How does an antibody grip a surface where greasy side chains sit among charged and polar ones? Our target, an IraD/Gp25-like domain-containing protein from Ephemeroptericola cinctiostellae, poses that problem across a helix, neighbouring strands and loops. A binder has to cover the nonpolar patches while finding partners for the polar groups it shields from water.

Here is the target: MDKYTGRALTPLRHLSQSIVVILTTPIGSRVMRRDFGSMLPRLVDRPVNLRFRTDVYYAVAEALKRWEPRVKVKSVALRLISDGKVRIDLWLDVLLSSGRRVPFTLDFELGRAA

And here is our starting antibody Fv: VH: EVQLVESGGGLVQPGGSLRLSCAASGFTISSYVIHWVRQAPGKGLEWVASIYTNSGSTSYADSVKGRFTISADTSKNTAYLQMNSLRAEDTAVYYCARSRSFRIEGEPVPLPSDYWGQGTLVTVSS VL: DIQMTQSPSSLSASVGDRVTITCRASQSIDYDLAWYQQKPGKAPKLLIYSADKLQSGVPSRFSGSRSGTDFTLTISSLQPEDFATYYCQQLYSGLTFGQGTKVEIK

Predicted complex (target, then binder):
């Protein structure tokens, strides 16, 4: 049995790989696409404050609006977990060509710089 | 800057053991999957082992199962490959690499390796 | 066990040529395919993820596509720095690499 494979729903797998790459790529890290990515990696290095969760939401929403417009962000949650890493949980809608919305969730972790 | 640095390679006789290290800097390994991939001289790439550092879950290629053990020490930001009962066909450059995984509706989905170390040579010869 | 059959095993091309490399999976792997470039004495470098998406920092002359179980890496106008060996990797079930395609100067 292949331990890498838990089969995600096929139509969303390809889309979600794009989403995670966008959100985990720091803006300015590409030579030819210097604005590709998101502010999210920089935000998770900062101390939590009153505006922090709003800033995280807008960083996610702006990046997806620009780089994966088929997807709308419904909400974002961020949790500090052990060892200087955070978990990001996303509640999303994918906008089909028919105009229908299909909800889904994804989550990933980001580490803070050591 | 993201770096992965392998060490611990060398010359060893068949049946011997070596322990390889993969020291990470510029990121925390606890949010990544760490892989070992090897390349025999003049040959292609072969996946060897992986560890999900967040859960400790491991997997191995059939060719090394039972002989090699991958591990990670998050406090040292380092992954390891313990290689026992070495054979001539284990001769290769050993790379460590990282990839991210994420979950859709709770189900894991991998991404390919975006950063690789420079490799460490293991030679198994009598 | 998913096998990745990569073709051709080698090719010769001139600067400016359009180069096409293919990988065929032994079964459906969805879009779970990556392409890597490796120069002699160096580690592999990721070019394409998810079959058709360009990795950060990779020139736009590189592209990937999928047709069923056949995957294609295209270099639209070969540059001197593109002479290297190219590998595909499936991520669907295990982590199997193709055998590689060496691109040489003509």

Every structure we discuss, and every verdict on binding, comes from computation rather than measurement. Numbering runs sequentially along each chain, without an antibody numbering scheme. Binder residues are labelled heavy or light, and the others belong to the target.

## Heavy S101P and light L95I

Our first design pairs heavy S101P with light L95I and ranks far worse than the start. Originally, heavy Ser101 in CDR-H3 only grazes target Phe108, and light Leu95 in CDR-L3 has no lasting contact. Afterwards, the antibody cannot be placed reliably. Proline may distort the loop backbone, but we cannot separate the two substitutions.

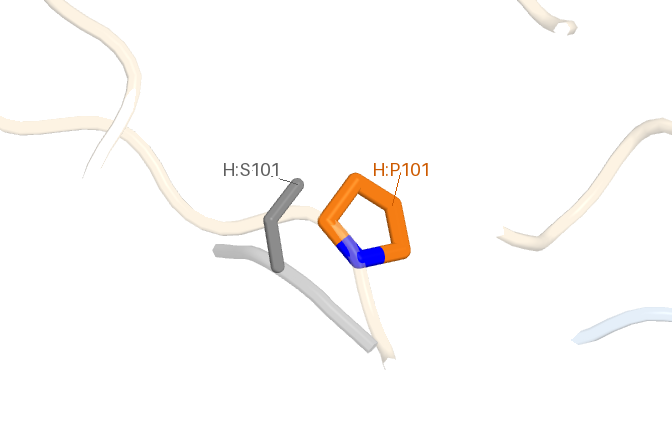
Heavy S101P is laid onto the earlier pose, old side chain gray and new orange, with no target residue (otherwise blue) close enough to draw. These views use one predicted model apiece and draw its polar contacts as dashes; the text goes by what most predictions agree on, which may be fewer bonds.

## Heavy F102G

Heavy F102G is predicted to weaken binding. The phenylalanine, in CDR-H3, lies against target Ser16, Gln17 and Val20 on the helix and Phe108 on a strand. Glycine merely brushes Asp107 and Phe108, and heavy Arg100 rearranges its contacts. Losing a ring that bridges helix and strand is the likely cost.

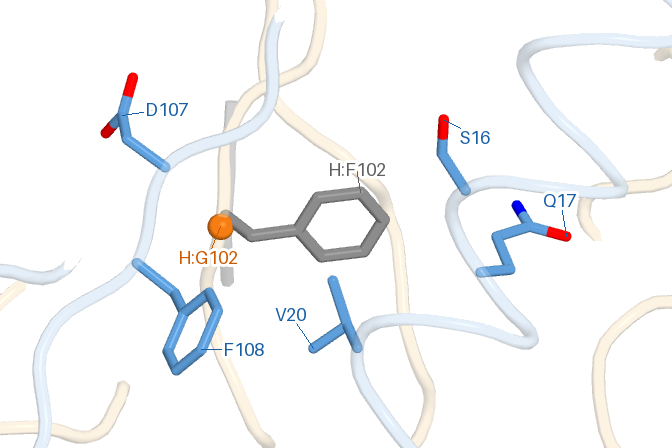
Heavy F102G is shown with target Ser16, Gln17, Val20, Asp107 and Phe108.

## Light K53Y

Light K53Y, in CDR-L2, brings a predicted gain. The lysine rests against target His14 and Ser18. Tyrosine keeps both contacts and adds a hydrogen bond to the His14 backbone. A rigid ring with a polar tip plausibly suits this helix surface, although some contacts elsewhere also change. This design becomes the running best.

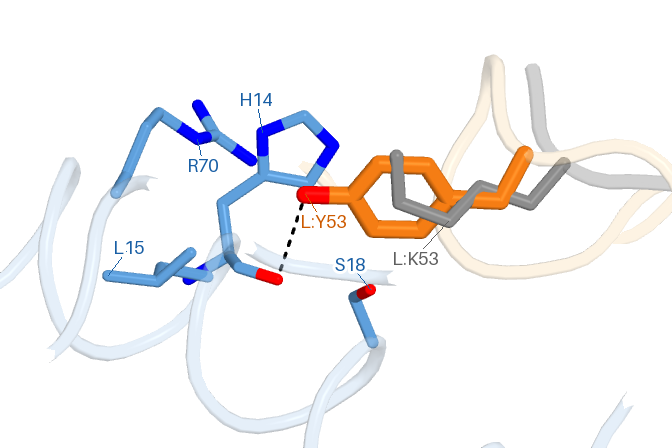
Light K53Y appears beside target His14, Leu15, Ser18 and Arg70.

## Heavy S31A and I104T

Together, heavy S31A and I104T are predicted to be severely damaging. In the running best, heavy Ser31 in CDR-H1 touches target Glu109 and Leu110 and hydrogen-bonds to the Gly111 backbone, while heavy Ile104 in CDR-H3 meets target Leu12 and Phe104. The new design yields no trustworthy complex. One substitution removes a hydroxyl and the other brings one to a greasy patch, so either or both could be responsible.

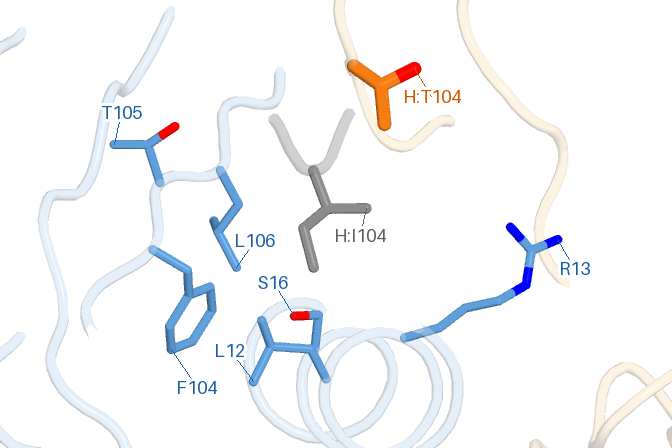
Heavy I104T is laid onto the earlier pose among target Leu12, Arg13, Ser16, Phe104, Thr105 and Leu106.

## Heavy Y115S

Heavy Y115S is predicted to be tolerated, without a gain. This CDR-H3 tyrosine leans on target Arg30 and hydrogen-bonds to it, whereas serine makes no persistent contact. New interactions elsewhere, including a backbone hydrogen bond from light Ser56 to Arg30, may compensate. The running best is unchanged.

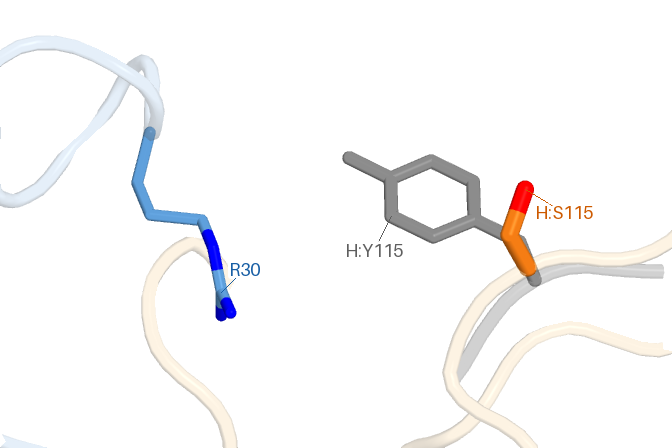
Heavy Y115S is shown with target Arg30.

## Heavy Y115W

With heavy Y115W, the design ranks about level with the running best and is not kept. Tryptophan also gives up the tyrosine's contacts with target Arg30. Since a small and a large replacement both fare alike, those contacts probably contribute little.

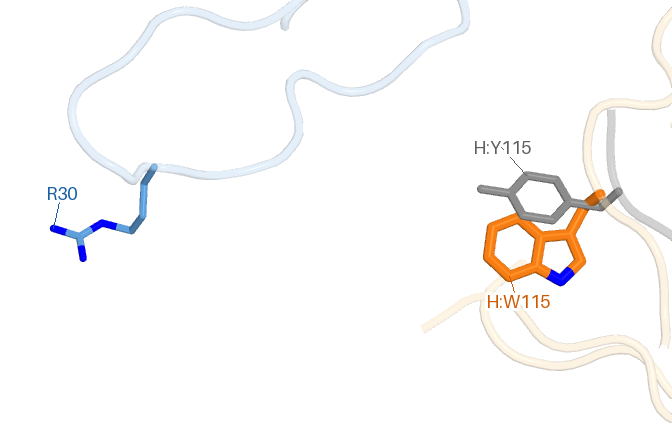
Heavy Y115W is shown with target Arg30.

## Light D32T

Light D32T gives a large predicted loss. The CDR-L1 aspartate forms a salt bridge with target Arg13 and a hydrogen bond with Gln17. With threonine, no dependable binding arrangement emerges. A carboxylate can serve both partners on the helix, which a neutral, branched side chain presumably cannot.

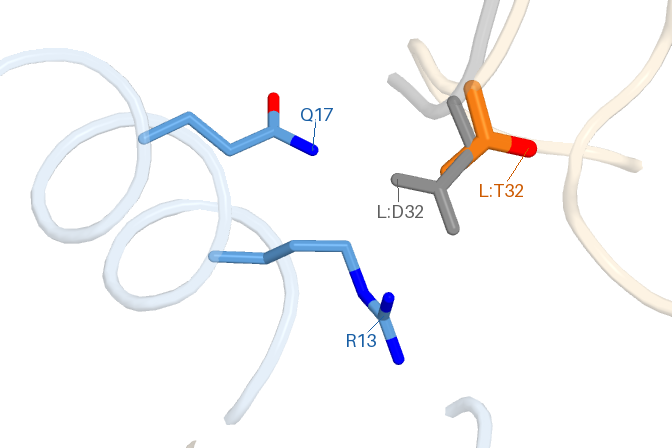
Light D32T appears with target Arg13 and Gln17.

## Heavy F102L

Heavy F102L is predicted to impair binding sharply. Like phenylalanine, leucine reaches target Ser16, Gln17 and Val20, but it trades Phe108 for Leu106. Despite some new contacts elsewhere, heavy Ile104 loses target Leu12 and Phe104, and heavy Leu111 loses Val21. Taken with glycine, this suggests that the site prefers an aromatic ring, though the contacts do not explain why so conservative a substitution costs so much.

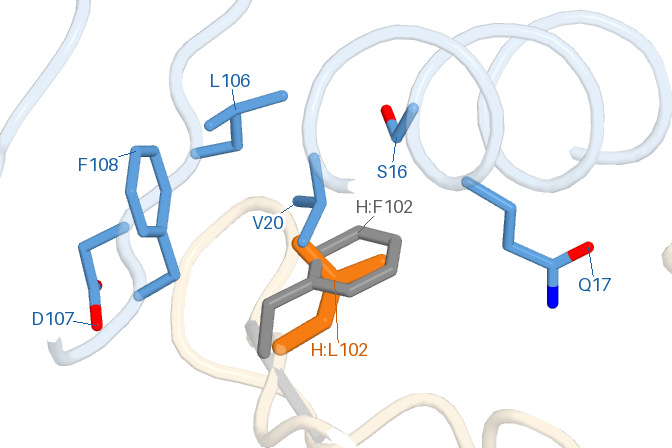
Heavy F102L sits among target Ser16, Gln17, Val20, Leu106, Asp107 and Phe108.

## Heavy N54S and L111M

Combining heavy N54S and L111M leaves predicted binding essentially unchanged. At heavy 54, in CDR-H2, either side chain only skims target Lys85 and Glu109. In CDR-H3, heavy Leu111 covers Gln17, Val20 and Val21, while methionine keeps just Gln17. Heavy Arg100 picks up both valines, perhaps offsetting that loss. The pair is not carried forward.

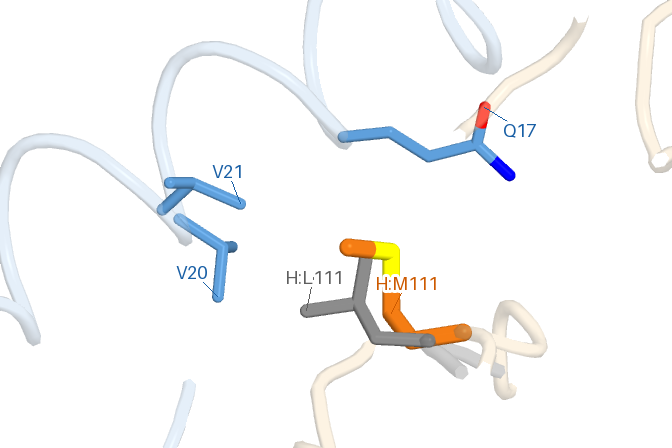
Heavy L111M is shown with target Gln17, Val20 and Val21.

## Heavy S30Y and L111M

Heavy S30Y together with L111M is predicted to strengthen binding. Heavy Ser30, in CDR-H1, offers a backbone hydrogen bond to target Lys85. Tyrosine instead lies against Lys85 and Glu109 and hydrogen-bonds to the glutamate. The methionine retains Gln17 and Val20 but not Val21. Nearby, heavy Thr28 reaches Gly111 and Arg112 and heavy Asn54 bonds to Glu109, while heavy Ser31 loses its bond to Gly111.

The earlier neutral design containing L111M hints that tyrosine drives the gain, but neither substitution is tested alone. Both join light K53Y in the running best.

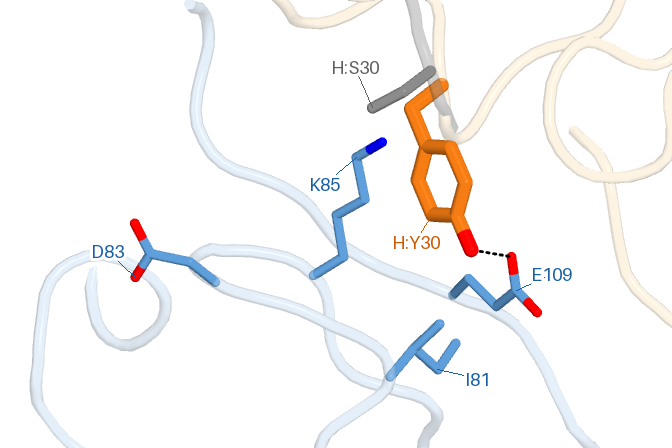
Heavy S30Y appears with target Ile81, Asp83, Lys85 and Glu109.

## Heavy I104F

Heavy I104F ranks better and enters the running best. Just before this substitution, the isoleucine contacts target Ala8, Leu12, Arg13, Ser16, Phe104 and Leu106. Phenylalanine exchanges Ala8 for Leu9 and keeps the rest, while heavy Met111 lets go of Val20. The larger ring probably fills this mostly hydrophobic space between helix and strand more completely.

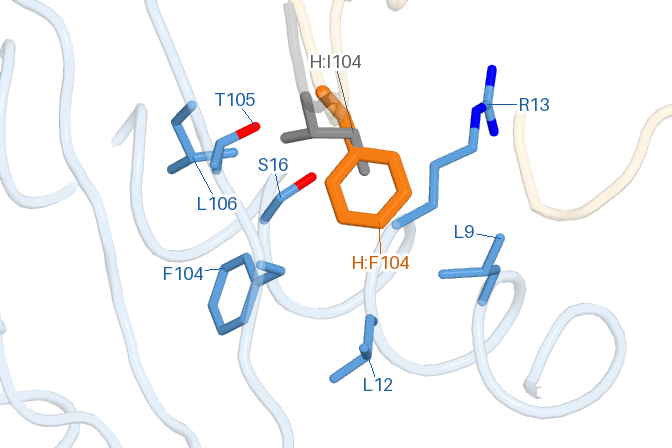
Heavy I104F sits among target Leu9, Leu12, Arg13, Ser16, Phe104, Thr105 and Leu106.

## Heavy Y32Q

For heavy Y32Q, the predicted loss is large. This CDR-H1 tyrosine makes only glancing contact with target Thr24, yet with glutamine the complex cannot be modelled convincingly. Direct contacts do not explain that. The ring may support the antibody's own loops.

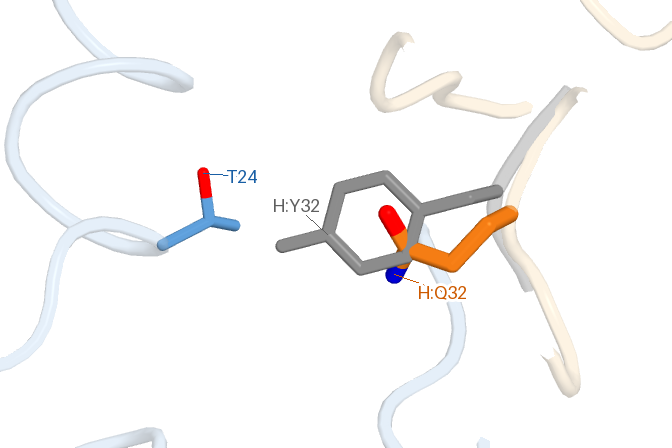
Heavy Y32Q is laid onto the earlier pose near target Thr24.

## Light S56Y

Light S56Y is predicted to be tolerated, ranking about the same. The CDR-L2 serine touches target Arg30, and tyrosine touches Phe36 instead. One loop contact apparently replaces another of similar value, and the running best keeps its serine.

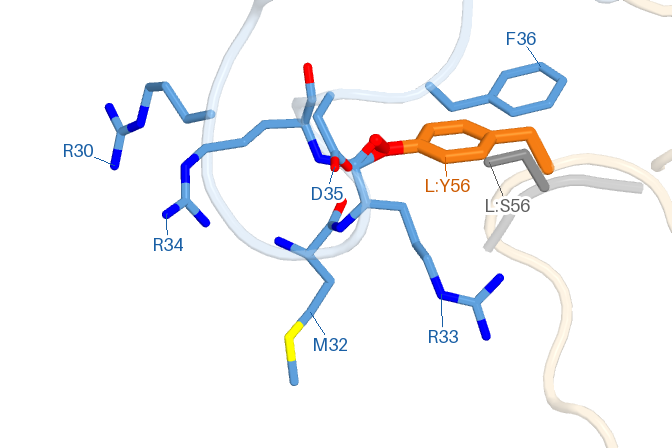
Light S56Y is shown beside target Arg30, Met32, Arg33, Arg34, Asp35 and Phe36.

## Heavy S31I

Heavy S31I ranks far worse than the running best. Serine sits against target Glu109, but isoleucine holds no stable contact, and the antibody shifts on the target. Heavy Thr28 loses Gly111 and Arg112, and heavy Tyr30 loses its hydrogen bond to Glu109. Both designs that replace this serine fare poorly, suggesting a preference for a small polar residue, although alanine is never tested alone.

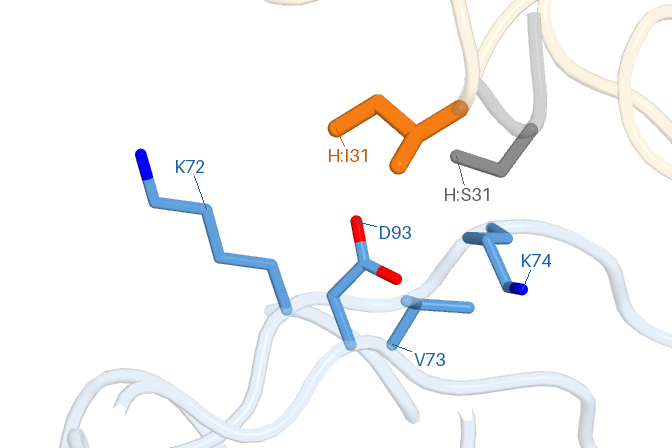
Heavy S31I is shown with the old binder laid onto the new pose, near target Lys72, Val73, Lys74 and Asp93.

## What this target wants

The overall best design carries light K53Y and heavy S30Y, I104F and L111M. It ranks far better than the start, and its interface is predicted with confidence.

Here is its sequence: VH: EVQLVESGGGLVQPGGSLRLSCAASGFTIYSYVIHWVRQAPGKGLEWVASIYTNSGSTSYADSVKGRFTISADTSKNTAYLQMNSLRAEDTAVYYCARSRSFRFEGEPVPMPSDYWGQGTLVTVSS VL: DIQMTQSPSSLSASVGDRVTITCRASQSIDYDLAWYQQKPGKAPKLLIYSADYLQSGVPSRFSGSRSGTDFTLTISSLQPEDFATYYCQQLYSGLTFGQGTKVEIK

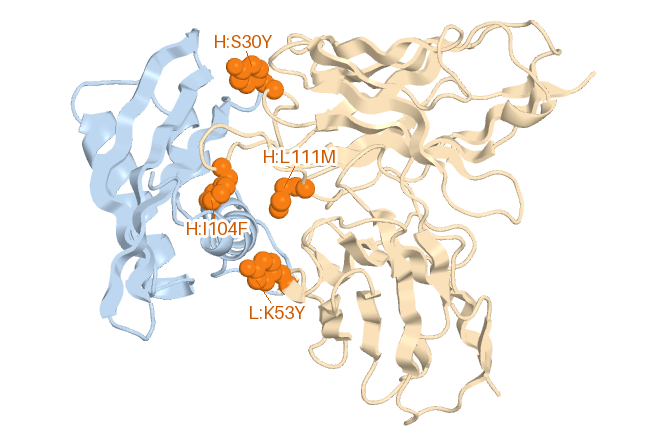
The whole final complex shows the target in pale blue, the binder in pale orange and the substituted side chains as orange spheres.

So what do the predictions favor? Between the target's helix and strand, they favor aromatic rings at heavy 102 and 104. Alongside these, heavy Arg103 and Glu105 pair their backbones with target Asp107 and Thr105, though neither is varied here. Along the helix, the predictions favor a carboxylate at light 32 for target Arg13 and Gln17, and tyrosine at light 53 against His14. Near target Lys85 and Glu109, they favor a small serine at heavy 31 and probably tyrosine at heavy 30, whose gain comes with methionine at heavy 111.

Heavy 115 and light 56 appear permissive. The predictions argue against removing the ring at heavy 102, neutralizing light 32 or putting greasy bulk at heavy 31. They also counsel care with residues such as heavy Tyr32, which can matter greatly while scarcely meeting the target.